Biochemist: The target is a plasmid stabilization system protein from Cyanophyceae, with this sequence: MPYQVIISPTAADQIRELTARQRSMVLEGISQQLTSQPTVETRNRKLMRPNPLASWELRIGQLRVYYDVEEEPEAIVEILAVGIKDRNQVRFGDRLWEETDEDS

The starting nanobody, numbered sequentially rather than by an antibody scheme, is: QVQLQESGGGLVQPGGSLRLSCAASGDLLEFDLMGWYRQAPGHQRELVAVKLNFGPEIYTESVKGRFTISRDNARKMVYLQMNSLKPEDTAVYYCNAISTDGRAVSGDAYEYWGQGTQVTVSS

Here is the predicted structure of the unmutated complex.
């Protein structure tokens, strides 16, 4: 069953600040990797420890997509944040967040 | 050259509907994604909806369940059906298209914008 993809206002702002190439990559990656099996862990989809961003992380090259999944009443993937990986930090615009508790 | 031309904007009462259309013309008519953005006075241009060649549509949260994007590749069109319109939807709506010309990993991505069509939701 395909999941609907919904972008939060915060994520939409972050996507706007990407280059056109990065925006194409992130939107294509979301469409290809999150609409059928968003809660199946892979090399690029990870369940995160509790945190204020999201339950799940999708990796697309240096891009990082943070999302939650709702199964009822509808199958929805909500994109909560989009950032750029730099070493062990993720940049959301000019804000940095460290994800050091991830085992990849 | 590629040109995008929007139509279908106008003045509508809250709860009403509009259908926006965007026609693509020119030499390059193969796009990796097409979509709609909007800009209200005093705000930055924000994403509304996008449609890739393959996969489901992607929407911003504020329009979920009210707006529907669709593409007709044979007619080189993208549409935005807007239902249950609210005053907060008042904005200039822009058609957007991105082509990587098959070079998705290169630094070259070509982005195209229409000139915009005004949507005003007011009683």
């Amino acid at each position: 069953m395909p999941y609907q993809v919904i972008i939060s206002p915060t994520a939409a702002d972050q996507i706007r600040e990407l280059t056109a190439r990065q925006r194409s990559m992130v939107l294509e990656g979301i469409s290809q990797q999150l609409t059928s099996q968003p809660t199946v862990e892979t090399r690029n989809r990870k369940l995160m420890r509790p945190n204020p961003l999201a339950s799940w992380e999708l990796r697309i090259g240096q891009l990082r997509v943070y999302y939650d999944v709702e199964e009822e009443p509808e199958a929805i993937v909500e994109i909560l944040a989009v950032g750029i990986k730099d070493r062990n930090q993720v940049r959301f615009g000019d804000r940095l967040w460290e994800e050091t508790d991830e085992d990849s | 050259q590629v040109q995008l031309q929007e139509s279908g904007g106008g003045l509508v009462q809250p709860g009403g509907s509009l259908r926006l259309s965007c026609a693509a013309s020119g030499d390059l008519l193969e796009f990796d994604l097409m979509g709609w953005y909007r800009q209200a006075p005093g705000h930055q241009r924000e994403l509304v909806a996008v449609k890739l060649n393959f996969g489901p549509e992607i929407y911003t949260e504020s329009v979920k369940g009210r707006f529907t994007i669709s593409r007709d590749n044979a007619r080189k069109m993208v549409y935005l059906q807007m239902n249950s319109l609210k005053p907060e939807d008042t904005a200039v709506y822009y058609c957007n298209a991105i082509s990587t010309d098959g070079r998705a990993v290169s630094g070259d991505a070509y982005e195209y914008w229409g000139q915009g069509t005004q949507v005003t939701v007011s009683s």

Structural biologist: All structures and effects on binding here are computed predictions, not measurements.

Biochemist: What does A109N do in the binder's CDR3?

Structural biologist: Predicted binding is weaker. A109 rests against the target's helical A20 and R21, whereas asparagine finds no lasting contact. Binder I58 gains contact with target L27, but the starting design remains the baseline.

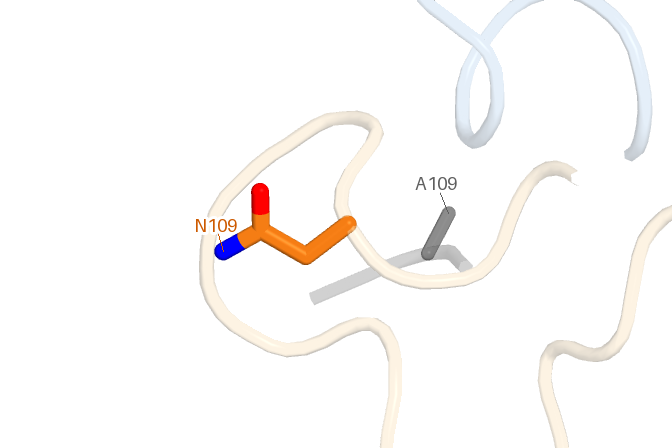
A109N, with the old binder overlaid on the new pose and no target residue close enough to draw; close-ups show old side chains gray, new ones orange and target residues blue. These views use one predicted model apiece and draw its polar contacts as dashes; the text goes by what most predictions agree on, which may be fewer bonds.

Biochemist: And L33R, in CDR1?

Structural biologist: It is expected to reduce affinity sharply. Leucine lies against S24 and L27 on the target helix; with arginine, no reliable binding arrangement emerges. A long, charged side chain probably suits this partly hydrophobic patch poorly.

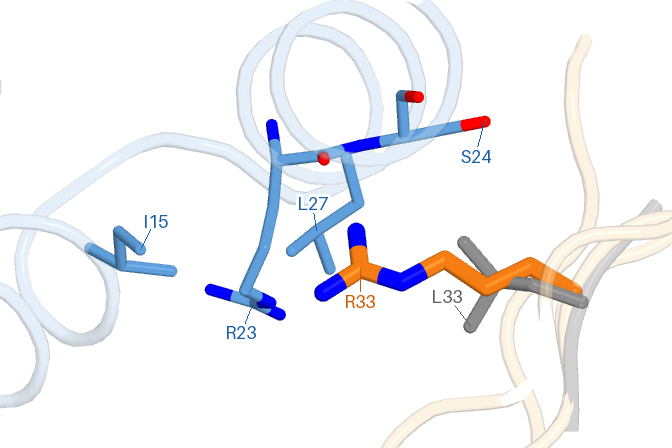
L33R overlaid on the earlier pose, beside target I15, R23, S24 and L27.

Biochemist: What about P56V, in CDR2?

Structural biologist: That is computed to be favorable, and becomes the baseline. Proline touches target T35. Valine keeps that contact and adds packing and a backbone hydrogen bond to target S31, although binder L52 loses target L27. Removing proline's ring frees a backbone NH and may let the loop settle better.

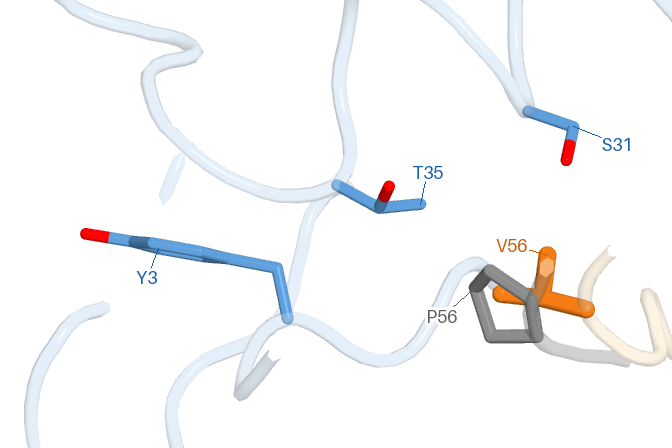
P56V with target Y3, S31 and T35.

Biochemist: How does V56L compare?

Structural biologist: Predicted binding weakens, so valine stays. Leucine retains the hydrogen bond and the T35 contact but no longer packs against target S31, suggesting a poorer fit for the longer side chain. Binder A104 also loses its backbone hydrogen bond to target R21.

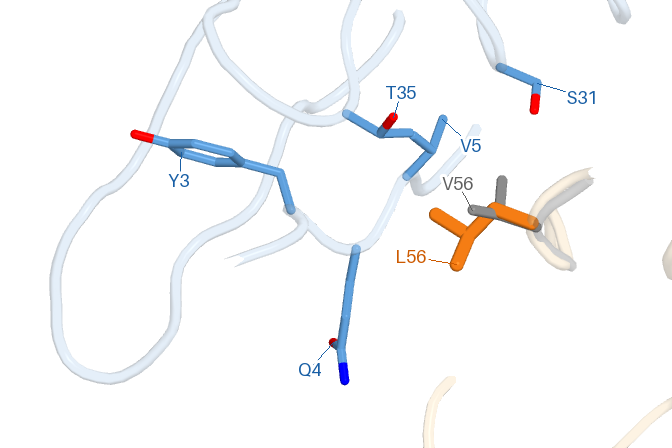
V56L with target Y3, Q4, V5, S31 and T35.

Biochemist: What happens with I98W, in CDR3?

Structural biologist: The replacement is computed to be strongly unfavorable. Isoleucine sits against target A20, while the tryptophan design cannot be placed with confidence. The large indole ring may lack room beside the helix.

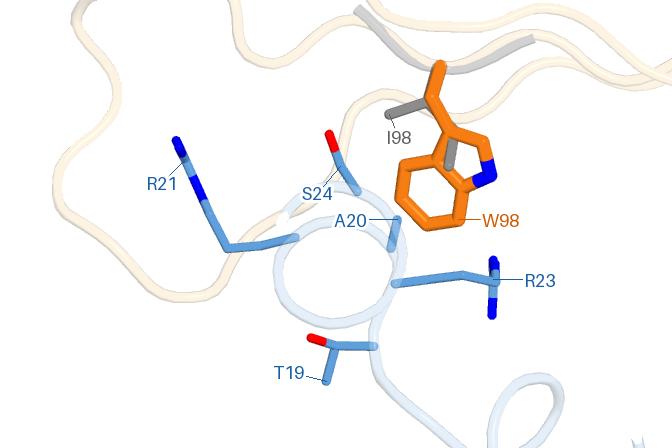
I98W overlaid on the earlier pose, near target A20, R21, R23 and S24.

Biochemist: And N53L, in CDR2?

Structural biologist: Predicted binding is stronger, so the baseline now carries P56V + N53L. Neither asparagine nor leucine touches the target consistently, so contacts don't explain the gain. An effect on loop shape is possible.

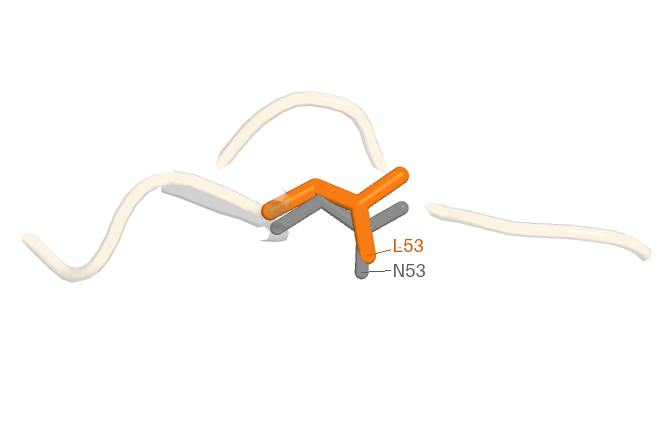
N53L, with no target residue close enough to draw.

Biochemist: What does V105A do in CDR3?

Structural biologist: Expected affinity is essentially unchanged, and the baseline keeps valine. It only grazes target R21, and alanine has no persistent contact, so little seems to depend on this side chain.

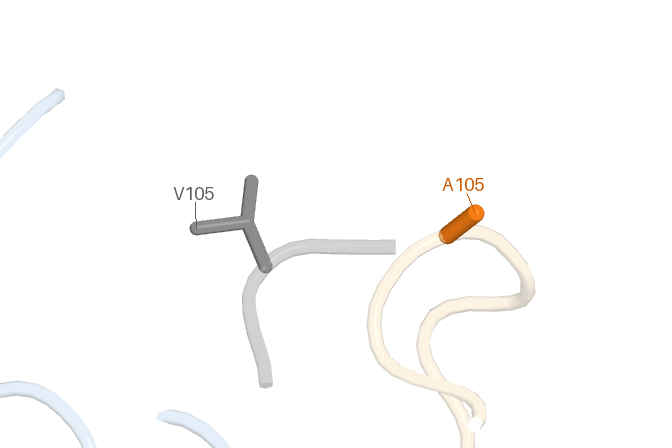
V105A, with the old binder overlaid on the new pose and no target residue close enough to draw.

Biochemist: How about D32E, in CDR1?

Structural biologist: It is computed to be about neutral and isn't kept. Aspartate brushes target S24; glutamate brushes S24 and E28. The charge is the same, and the extra reach adds only a glancing contact.

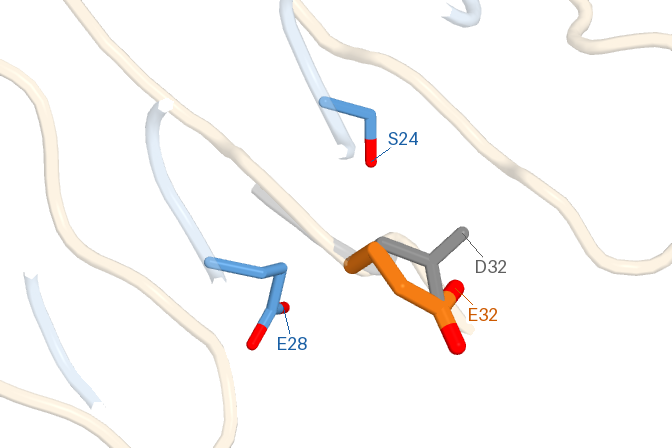
D32E with target S24 and E28.

Biochemist: What comes of Y59D, in CDR2?

Structural biologist: It is expected to reduce affinity. Both residues make backbone hydrogen bonds with V5 and I7 on the target's strand, but binder K64 loses its salt bridge to target E74. The new negative charge might compete for that lysine, or the ring might help organize the region.

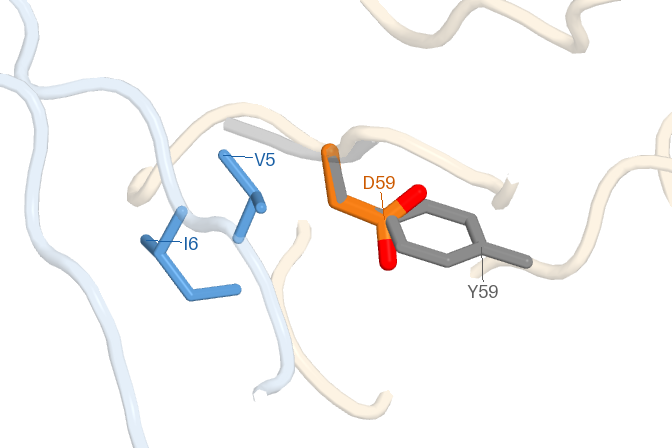
Y59D with target V5 and I6.

Biochemist: Back in CDR1, what about L33H?

Structural biologist: Predicted binding is weaker. Histidine preserves leucine's packing against target S24 and L27 and adds a hydrogen bond to S24. Elsewhere, binder I58 gains target L27, while binder L52 and I98 lose target S31 and A20, respectively. The hydrogen bond may not repay the cost of putting a polar ring against L27.

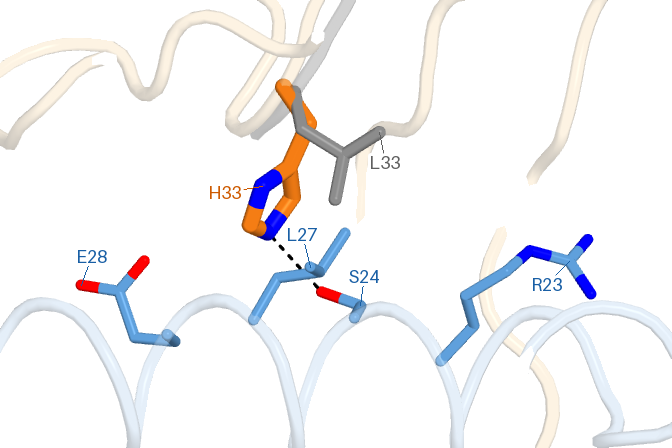
L33H with target R23, S24, L27 and E28.

Biochemist: And L33R on the present baseline?

Structural biologist: Again, expected affinity falls steeply. Leucine's contacts with target S24 and L27 give way to no dependable pose, so the CDR2 replacements don't make arginine tolerable.

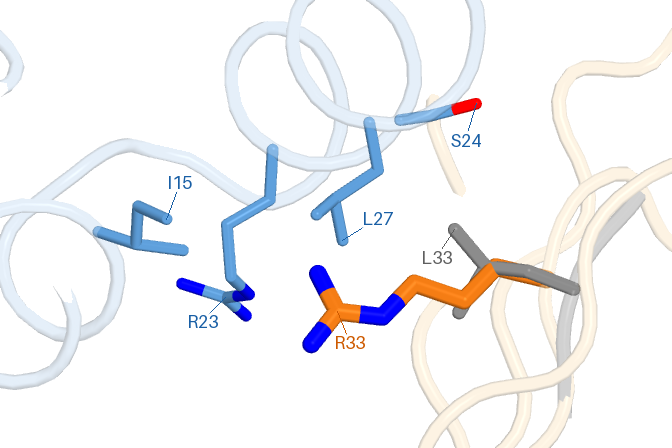
L33R overlaid on the baseline's pose, beside target I15, R23, S24 and L27.

Biochemist: What does E111Y do in CDR3?

Structural biologist: Predicted binding is far weaker. Glutamate contacts target A20 and forms a salt bridge with target R23; with tyrosine, the binder's placement is uncertain. Losing the charge pair is a likely cause, though added bulk could contribute.

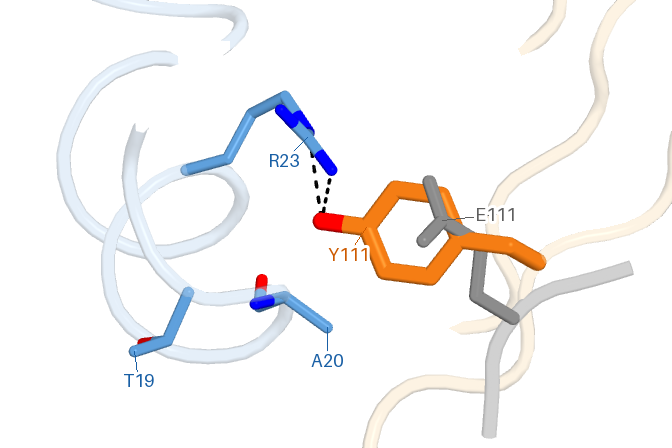
E111Y with target T19, A20 and R23.

Biochemist: How does L33I fare?

Structural biologist: Computed affinity holds about level, and leucine stays. Isoleucine covers the same target S24 and L27, consistent with a preference for aliphatic side chains. Binder L52 and I98 lose the same contacts as with histidine, so those losses alone probably don't explain histidine's result.

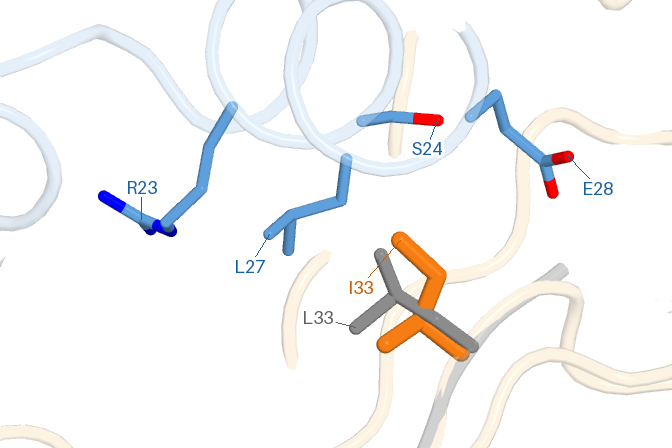
L33I with target R23, S24, L27 and E28.

Biochemist: What about I58Y, in CDR2?

Structural biologist: It is computed to be highly unfavorable. Tyrosine keeps isoleucine's contacts with target V5 and I7, reaches L27 and I30, and hydrogen-bonds to the backbone of L27 and S31. But binder L52 loses its packing on target S31, binder V56 its hydrogen bond to S31, and binder Y59 its backbone pairing with target V5. The ring seems to win contacts by displacing its neighbors.

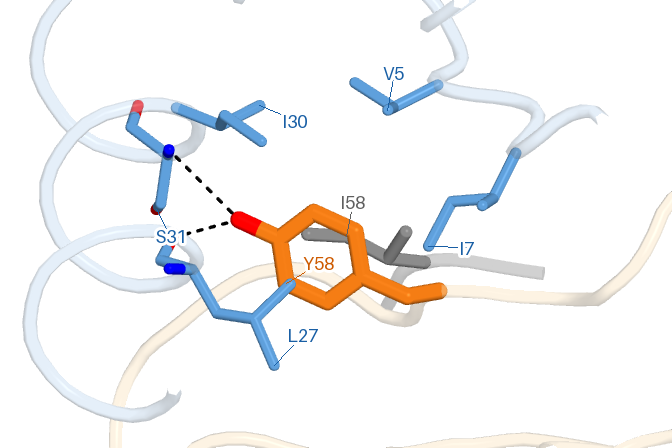
I58Y with target V5, I7, L27, I30 and S31.

Biochemist: And I58L?

Structural biologist: This too is expected to reduce affinity, though less severely. Leucine keeps target V5 but trades I7 for L27. Isoleucine's branching close to the backbone probably fits better against the target's strand.

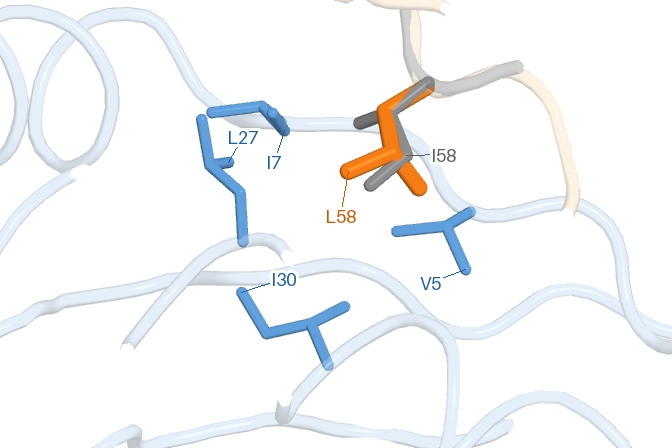
I58L with target V5, I7, L27 and I30.

Biochemist: What happens with A109D?

Structural biologist: Predicted binding drops. Alanine's snug contact with target A20 and R21 dwindles to a light touch on A20, and aspartate forms no salt bridge with R21. Together with the asparagine design, this suggests the spot suits a small, nonpolar residue.

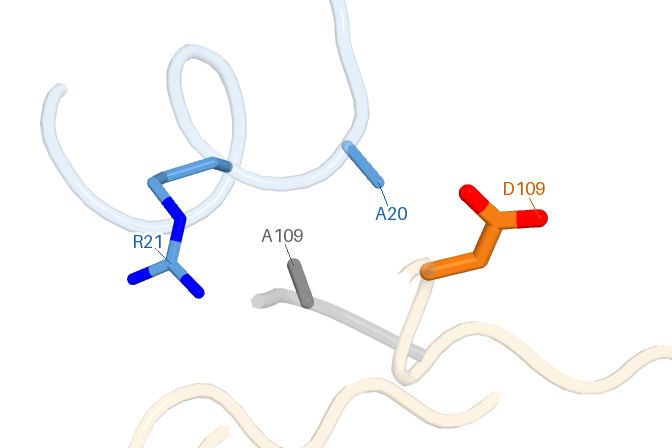
A109D with target A20 and R21.

Biochemist: How about V56Q?

Structural biologist: It is computed to be unfavorable. Glutamine reaches target P2 and keeps the T35 contact and the backbone hydrogen bond to S31. Like leucine, though, it gives up packing against S31, which may be valine's advantage.

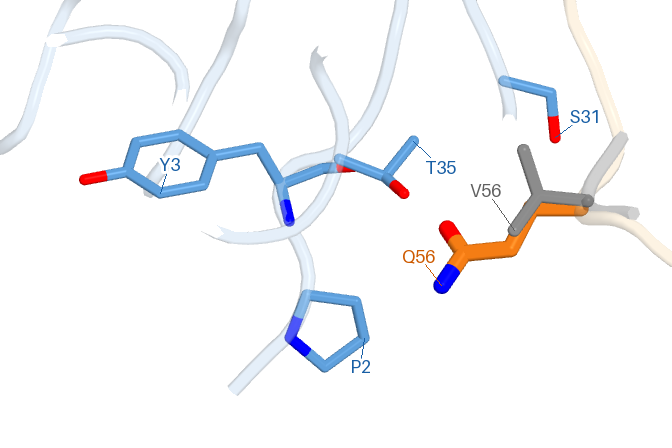
V56Q with target P2, Y3, S31 and T35.

Biochemist: What does F54N do in CDR2?

Structural biologist: It is expected to enhance affinity and joins the baseline. Phenylalanine has no stable target contact, whereas asparagine hydrogen-bonds to target S31, and binder V56 loses its own bond to that serine. A small amide plausibly suits this polar spot better than an unengaged aromatic ring.

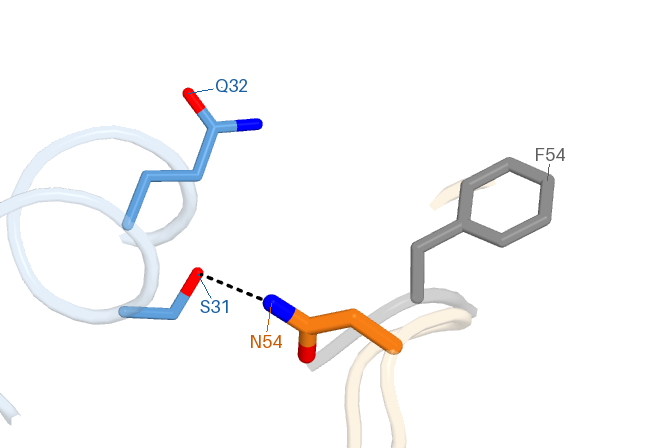
F54N with target S31 and Q32.

Biochemist: Which design is best overall?

Structural biologist: The one carrying N53L + F54N + P56V, all in CDR2. Its predicted binding is far stronger than the starting design's, and its interface is modelled with confidence.

Its sequence is: QVQLQESGGGLVQPGGSLRLSCAASGDLLEFDLMGWYRQAPGHQRELVAVKLLNGVEIYTESVKGRFTISRDNARKMVYLQMNSLKPEDTAVYYCNAISTDGRAVSGDAYEYWGQGTQVTVSS

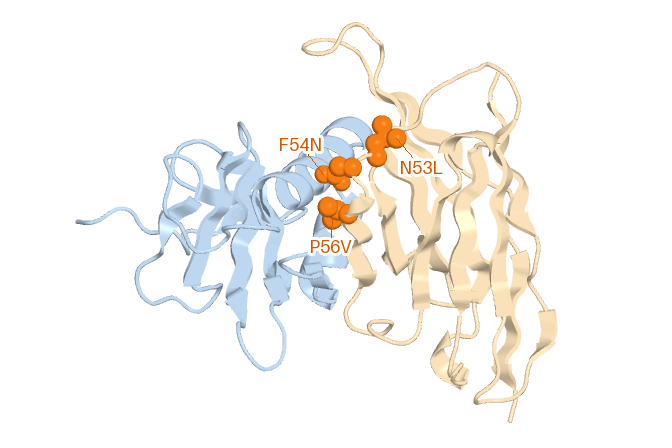
The final complex, with the target pale blue, the binder pale orange and side chains that differ from the start as orange spheres.

Biochemist: So what does this target want from a binder?

Structural biologist: The predictions favor a binder that grips both the strand at target V5 to I7 and the helix from A20 to S31. Along the strand, binder Y59 and E61 supply backbone hydrogen bonds, I58 supplies closely fitting hydrophobic packing, and K64 pairs with the nearby target E74. Tyrosine is preferred to aspartate at binder position 59, even though the contact is through the backbone.

Along the helix, they favor leucine or isoleucine at binder position 33 against target S24 and L27. Around target A20, the binder does well with isoleucine at 98, a small alanine at 109, and glutamate at 111 to pair with target R23. Near target S31, it benefits from a hydrogen-bonding asparagine at 54 and a compact valine at 56. Leucine at binder 53 helps for reasons the contacts don't reveal, while 32 and 105 tolerate the conservative replacements tried.

In the binder, the predictions argue against large aromatics at 58, 98 and 111, arginine or histidine at 33, larger polar residues at 109, and side chains longer than valine at 56. Extra contacts are not enough when they come at the expense of the existing fit.